# Fitting an antibody to a DUF6129 domain

How does an antibody grip a surface that is both oily and polar? Our site, on a DUF6129 domain-containing protein from Gammaproteobacteria, mixes hydrophobic side chains with charged groups and exposed backbone. Burying the oily parts generally pays, but each polar group stripped of water needs a new partner.

Here is the target: MISQAQINDIGGLLKQQMIDESSVNELRQKFPDIHFTYCMDDDVIAALPLHEAETFNLYLIDSRNHCLCFTQDMEIATGIVVAEIEAA

And here is our starting antibody Fv: VH: QVQLQQSGPRLVRPSQTLSLTCAISGDSISKSSIYWSWIRQSPSRGLEWLGRTNPMYPEGNDYAVSVKSRITVNPDTSRNQFTLQLNSVTPEDTALYYCARKSLLPKIRAKDYWGQGTLVTVSS VL: QSALTQPASVSGSPGQSITISCTGTSSVVGYLDSLSWYQQHPDKAPKVLLYDVSNRPSGVSSRFSGSKSGNTASLTISGLQAEDQADYHCSSYDDDDYWVFGGGTKLTVL

Predicted structure:
């Protein structure tokens, strides 16, 4: 389960940083019960972000299986994909 | 271009430890979206997944039940490589060994890369 | 005893369509939506042909298509060519979330 408050806090922390594996690693320390994955948003295929920002999108995932799956259900979500948006 | 280059001995005696290395070029092992895996192939068992590592997760290592008591997969982030150690080998461990790069998520694009393969023979 | 069962061999003539099946046991059935197909030529590593049953990576010919019905996924190769002669493996996950492969199917082009 991932709450809307946690999503908002994560978004706020990321707005002030360059989005990379290092900034995502800081999130792992602050939210140890959430599995975080970093990628480029251009690499995400046919999934809908739960949270949109200027330099990143956040997607919810269910990470209980080997093949992580995108979800919109905050109650079953166990992880977040932080997807960097490059400036054009 | 991403390449997985395998190295290690091709002949191992029974009861010894089989050790193989997979060196990564054109990519970083420290990617949270990737599992780095070992697979082997033999005529009798076909393709058999052995284990994986993701150094970005505390629980990023996992192993096939059939070898779990004898196997270790270790990332080496400073050398951008990962290793397979398989202890107490028998002739039944004779196989073609592959390392592979696999995306954690089917909907995150990452090209599937395999090493060139290493035929390891376990024999006296 | 593979959790994914494939025929040991199939054959076809150039220009034909052929289908290779991959049937999951109860321990894999819940993961068949994550099923992949690999093509392996002699002395080469496997290469992914399809993922998530029917999705083609960039650079894979549209002659390769995939489907699923019940417990069985199918790889169909239309317009069979000599170069399609290879081993074909299906792959998914079992109930313990381990990566599993089918036994493989040798395709012979006559």
């Amino acid at each position: 389960m991932i709450s809307q408050a946690q999503i908002n806090d994560i978004g706020g922390l990321l707005k002030q940083q360059m989005i990379d594996e290092s900034s995502v690693n800081e999130l792992r320390q602050k939210f140890p019960d959430i599995h975080f994955t970093y990628c480029m948003d251009d690499d995400v295929i046919a999934a809908l972000p739960l949270h949109e920002a200027e330099t990143f999108n956040l997607y919810l995932i269910d990470s209980r299986n080997h093949c992580l799956c995108f979800t919109q259900d905050m109650e079953i979500a166990t992880g977040i994909v932080v997807a960097e948006i490059e400036a054009a | 271009q991403v390449q997985l280059q395998q190295s290690g001995p091709r002949l191992v005696r029974p009861s010894q430890t089989l050790s193989l290395t997979c060196a990564i070029s054109g990519d970083s092992i420290s990617k949270s979206s990737i599992y780095w895996s070992w697979i082997r192939q033999s005529p009798s068992r076909g393709l058999e997944w052995l284990g994986r590592t993701n150094p970005m997760y505390p629980e990023g290592n996992d192993y096939a039940v059939s070898v779990k008591s004898r196997i270790t997969v270790n990332p080496d982030t400073s050398r951008n490589q990962f290793t397979l150690q398989l202890n107490s080998v028998t002739p039944e461990d004779t196989a073609l060994y592959y390392c592979a790069r696999k995306s954690l998520l089917p909907k995150i694009r990452a090209k599937d890369y395999w090493g060139q393969g290493t035929l390891v023979t376990v024999s006296s | 005893q593979s959790a994914l069962t494939q025929p040991a061999s199939v054959s076809g003539s150039p220009g034909q369509s052929i289908t290779i099946s991959c049937t999951g046991t109860s321990s894999v059935v819940g993961y068949l939506d994550s099923l992949s197909w690999y093509q392996q030529h002699p002395d080469k590593a496997p290469k992914v042909l399809l993922y998530d049953v029917s999705n083609r990576p960039s650079g894979v010919s549209s002659r390769f298509s995939g489907s699923k019905s019940g417990n069985t996924a199918s790889l169909t190769i239309s317009g069979l060519q000599a170069e399609d002669q290879a081993d074909y493996h299906c792959s998914s996950y079992d109930d313990d979330d381990y990566w599993v492969f089918g036994g493989g199917t040798k395709l012979t082009v006559l």

Every structure and every change in binding here is computed rather than measured. H: and L: mark the antibody's heavy and light chains, and target residues carry no prefix. Numbering runs sequentially along each chain. Each step is compared with the parent, the best design so far.

## The light chain's third loop and the heavy chain's first

If we change L:aspartate 97 to glutamate, binding is predicted to stay about the same. The aspartate rests against His66, whereas the longer glutamate meets Cys67 and hydrogen-bonds to the backbone of Leu68. The trade appears even, and we keep the parent.

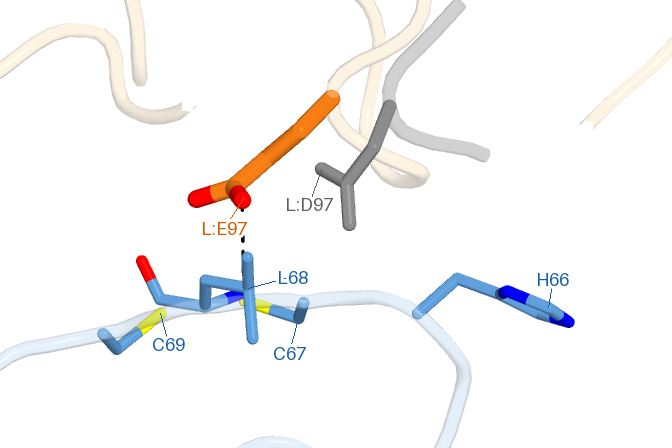
L:aspartate 97 to glutamate near His66, Cys67 and Leu68, with the parent overlaid on the new pose, the old side chain gray, the new one orange and target residues blue. Throughout, dashed lines are the polar contacts of just the one model drawn; some don't hold up in repeat predictions, and the text doesn't count them.

The H:serine 32 to threonine variant shows far poorer predicted binding. The serine lies against Thr37 and hydrogen-bonds to Glu21, Arg28 and the backbone of Tyr38. Threonine keeps the hydroxyl, but its extra methyl may crowd this network. That is an inference, since the variant cannot be placed reliably.

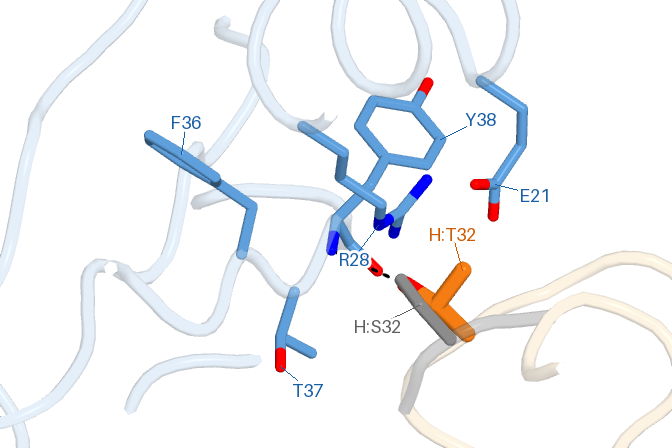
H:serine 32 to threonine beside Glu21, Arg28 and Tyr38.

Relative to the parent, H:serine 32 to valine makes the modelled interaction far weaker. Again the structure is uncertain, but valine has threonine's branched shape and no hydroxyl to offer these polar partners.

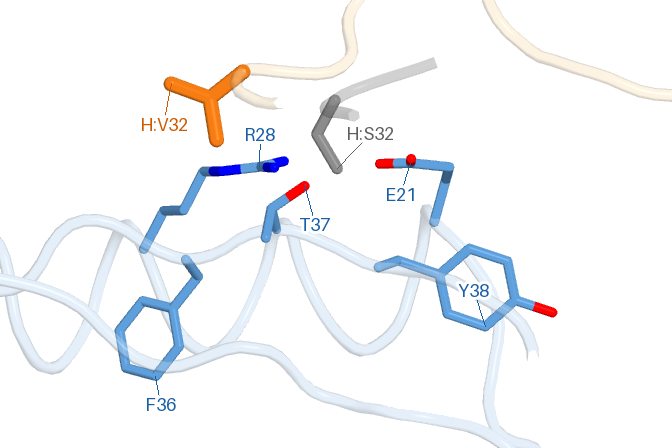
H:serine 32 to valine beside Glu21, Arg28 and Thr37.

For L:aspartate 97 to glycine, predicted binding is higher. Glycine only grazes His66 and Cys67, while neighbouring L:Tyr98 gains a hydrogen bond to His66. Perhaps shedding the acid, or freeing the backbone, lets the loop settle better. This variant becomes the parent.

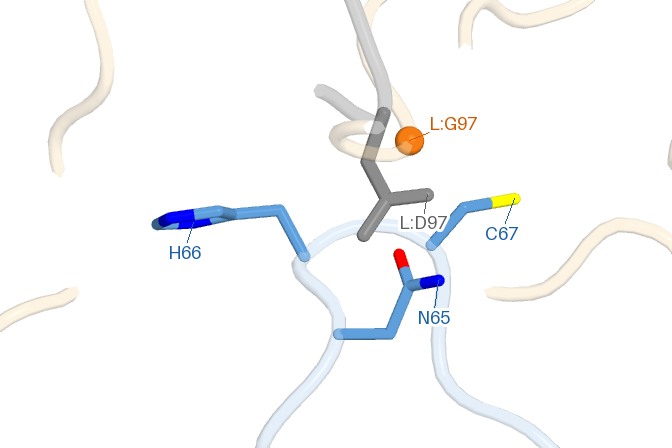
L:aspartate 97 to glycine near Asn65, His66 and Cys67, with the previous parent overlaid on the new pose.

## The hydrophobic patch and its surroundings

With H:isoleucine 108 to alanine, engagement with the target is expected to fade. In the heavy chain's third loop, the isoleucine nestles against Cys39, Phe70 and Val81. Alanine falls short of them, merely brushing Asp43 and Ile45, and the L:Tyr98 hydrogen bond also goes. Lost hydrophobic burial is the likely cost.

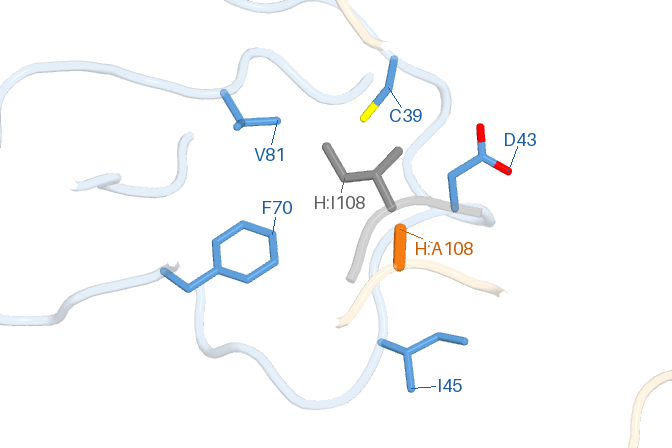
H:isoleucine 108 to alanine among Cys39, Phe70 and Val81.

Changing H:serine 32 to asparagine seems to hurt predicted binding badly. No trustworthy structure emerges. An amide can form hydrogen bonds, but it probably cannot fit where the small hydroxyl joins Glu21, Arg28 and Tyr38.

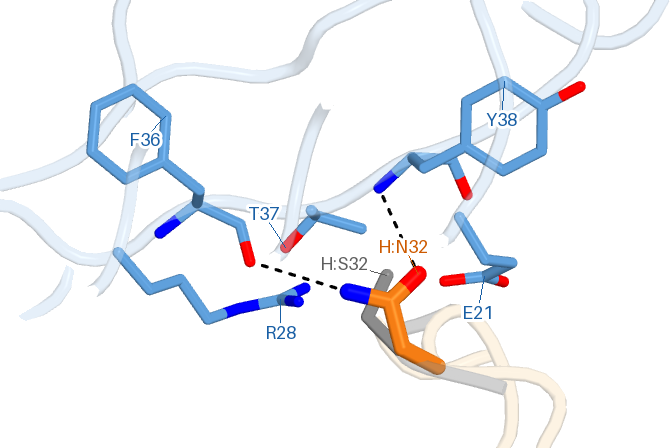
H:serine 32 to asparagine beside Glu21, Arg28 and Tyr38.

If we change L:tyrosine 93 to isoleucine, modelled binding is essentially untouched. The ring, in the light chain's third loop, leans on Cys67, which isoleucine scarcely reaches. H:Ile108 shifts from Cys39 to Val44, and L:Tyr98 loses its bond to His66, suggesting that this bond alone may not explain glycine's earlier benefit. We retain the tyrosine.

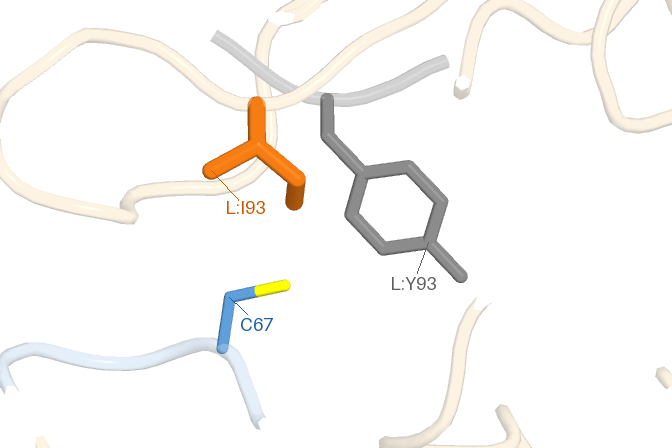
L:tyrosine 93 to isoleucine beside Cys67.

## The loop facing Glu21

The H:serine 32 to proline variant shows much poorer computed binding. Serine engages Glu21 through its backbone as well as its side chain. Proline lacks both the hydroxyl and the backbone amide hydrogen, a plausible explanation, though its placement is unresolved.

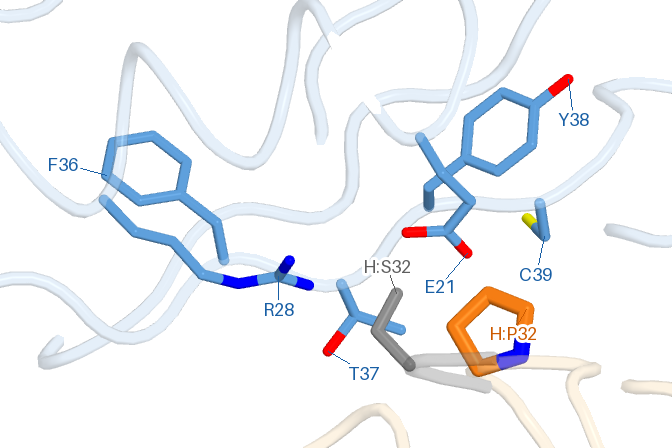
H:serine 32 to proline beside Glu21, Arg28 and Tyr38.

Next door, H:lysine 31 to proline makes the predicted interaction weaker than the parent's. Both residues only skim Glu21, so direct contacts explain little. H:Tyr57 switches its hydrogen bond from Thr37 to Arg28, hinting that a stiffer loop disturbs its neighbours.

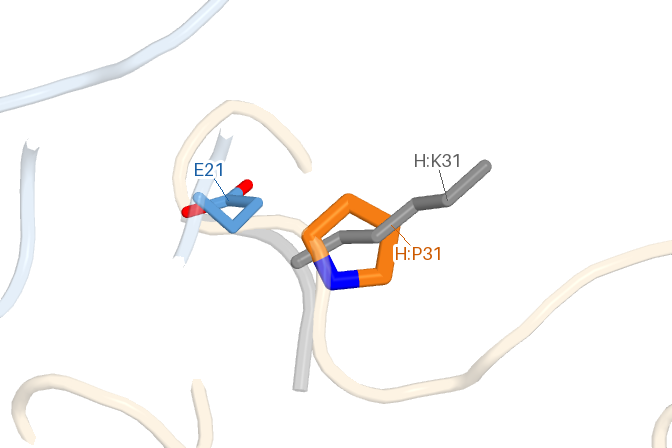
H:lysine 31 to proline near Glu21.

For H:serine 32 to glutamate, predicted binding is far lower. We have no dependable geometry, but a long acid in serine's place would probably be both cramped and repelled by Glu21.

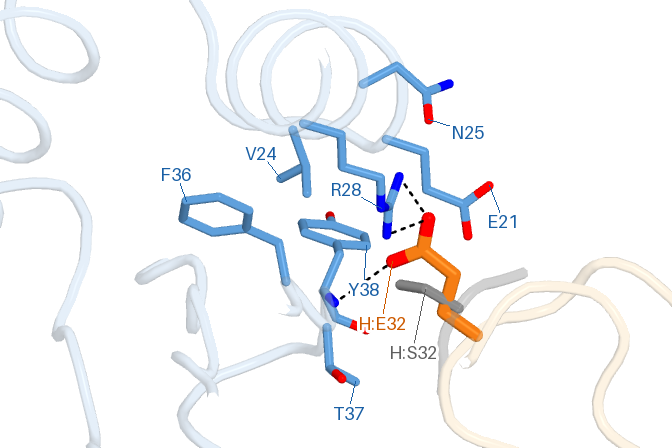
H:serine 32 to glutamate among Glu21, Asn25, Arg28 and Tyr38.

## The heavy chain's third loop

With H:lysine 107 to glycine, engagement is expected to intensify. The backbone hydrogen bond with Ile45 survives, and as lysine's contact with Phe70 disappears, H:Leu105 takes up packing there. A flexible glycine may help the loop present that hydrophobic neighbour. We carry this replacement forward.

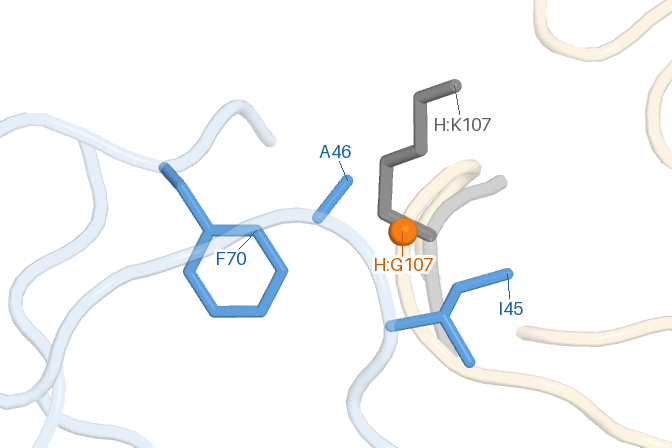
H:lysine 107 to glycine near Ile45, Ala46 and Phe70.

On this new parent, H:isoleucine 108 to alanine seems to hurt computed binding severely. Position 108 again lets go of Cys39, Phe70 and Val81, and now the loop rearranges. H:Leu105 moves to Cys39, leaving Leu68 and Phe70 to H:Pro106, while H:Gly107 loses its bond with Ile45. The more flexible loop may depend more on its isoleucine anchor.

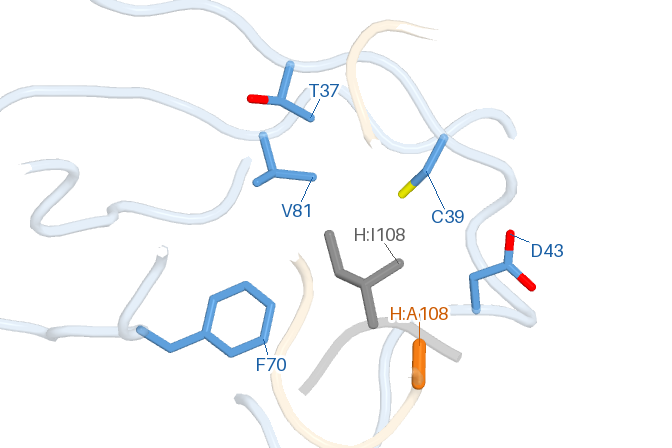
H:isoleucine 108 to alanine among Cys39, Asp43, Phe70 and Val81.

If we change H:arginine 109 to asparagine, binding is predicted to suffer. Asparagine preserves both the packing and the backbone pairing with Asp43, but drops the hydrogen bond to the backbone of Asp42. A new contact between H:Leu105 and Ile61 does not compensate. Arginine's reach and positive charge probably suit this acidic stretch.

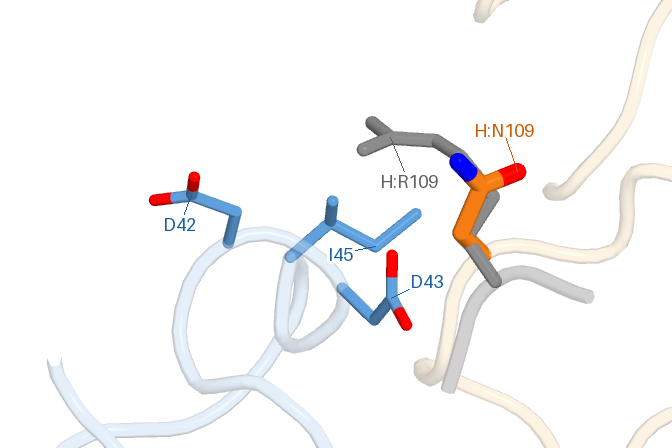
H:arginine 109 to asparagine beside Asp42, Asp43 and Ile45.

## Across the heavy-chain loops

The H:serine 30 to glycine variant shows essentially unchanged predicted binding. Either residue makes only glancing contact with Glu21 from the first loop, so there seems little to lose. H:Asp62 gains a contact with His66 without evident benefit, and the parent stays.

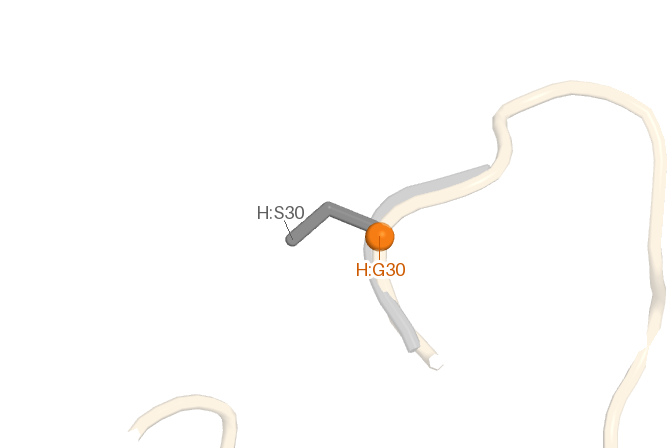
H:serine 30 to glycine, with no target residue near enough to draw.

Relative to the parent, H:leucine 105 to isoleucine makes the modelled interaction stronger. This third-loop residue keeps Leu68 and Phe70 and adds Thr37 and Ile61. The side chains are isomers, so the gain probably comes from shape, with a branch nearer the backbone fitting the patch more fully. This becomes the parent.

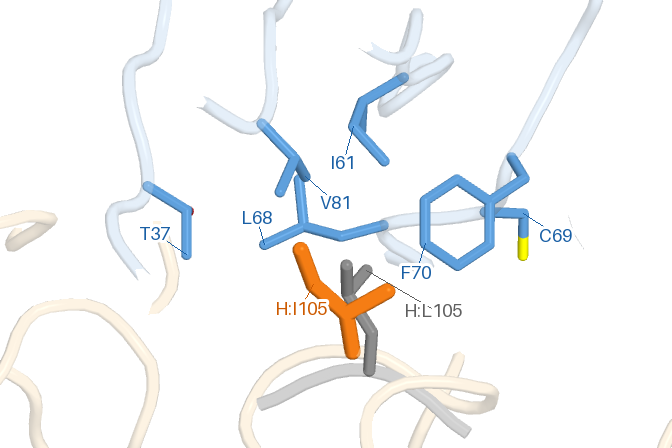
H:leucine 105 to isoleucine among Thr37, Ile61, Leu68 and Phe70.

For H:tyrosine 57 to proline, computed binding is much lower. From the second loop, the tyrosine spans His35 and Leu68. Proline gives up that packing and makes a backbone hydrogen bond to Arg28, while H:Pro58 meets His35. These apparently cannot replace a broad aromatic ring, and consecutive prolines may also distort the loop.

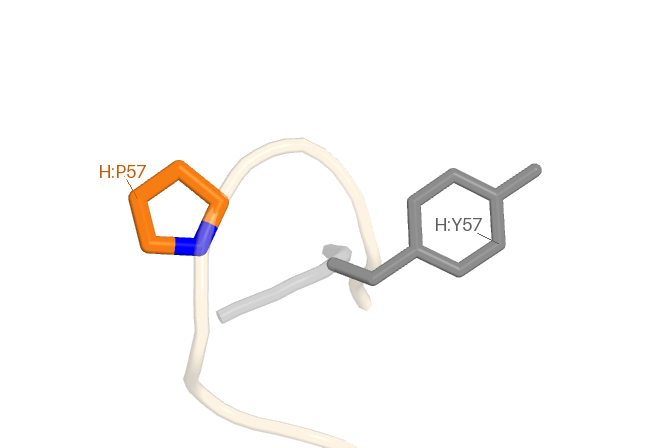
H:tyrosine 57 to proline, with the parent overlaid on the new pose and no target residue near enough to draw.

With H:glycine 107 to valine, engagement is expected to fade sharply. The backbone bond with Ile45 breaks, H:Ile105 loses Thr37 and Ile61, and H:Ile108 loses Val81. New hydrogen bonds from H:Tyr57 to Thr37, L:Tyr31 to Asn65 and L:Asp96 to His66 do not offset this. Since the longer lysine keeps the Ile45 bond, the trouble is probably valine's branching close to the backbone.

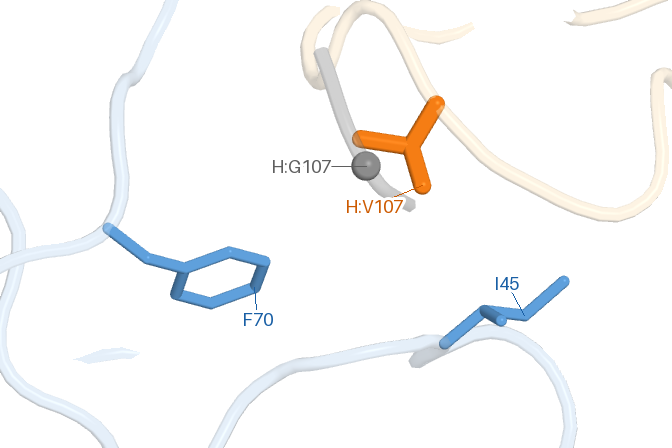
H:glycine 107 to valine near Ile45 and Phe70.

## What this target asks of a binder

The best design combines L:aspartate 97 to glycine, H:lysine 107 to glycine and H:leucine 105 to isoleucine. It is predicted to bind far better than the start, with moderate confidence in the modelled interface.

Here is its sequence: VH: QVQLQQSGPRLVRPSQTLSLTCAISGDSISKSSIYWSWIRQSPSRGLEWLGRTNPMYPEGNDYAVSVKSRITVNPDTSRNQFTLQLNSVTPEDTALYYCARKSLIPGIRAKDYWGQGTLVTVSS VL: QSALTQPASVSGSPGQSITISCTGTSSVVGYLDSLSWYQQHPDKAPKVLLYDVSNRPSGVSSRFSGSKSGNTASLTISGLQAEDQADYHCSSYDDDGYWVFGGGTKLTVL

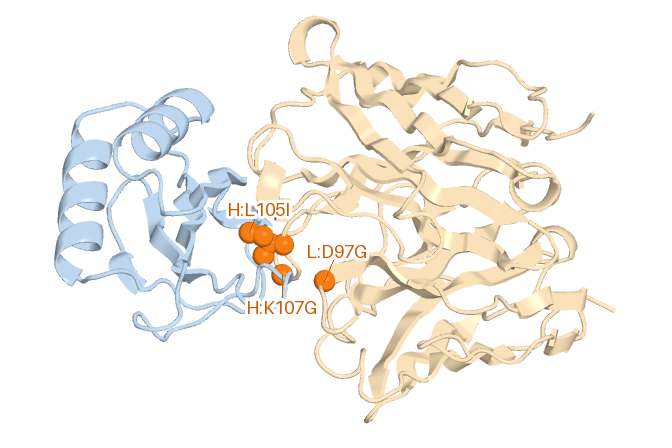
The whole final complex, with the target pale blue, the binder pale orange and side chains that differ from the start as orange spheres.

The predictions favor isoleucines at H:105 and H:108 to cover the hydrophobic patch around Phe70. Between them they prefer glycine at H:107, paired with the backbone of Ile45. Beyond them they favor a long, positive arginine at H:109, which reaches Asp42 and, in the final model, forms a salt bridge with Asp43. Elsewhere they favor tyrosine at H:57 against His35 and Leu68, serine's small hydroxyl at H:32 among Glu21, Arg28 and Tyr38, and glycine over an acid at L:97.

Positions H:30 and L:93 appear tolerant of the replacements tried. The predictions advise against enlarging H:Ser32, shortening H:Ile108 or H:Arg109, branching near the backbone at H:107, and putting proline at H:31 or H:57.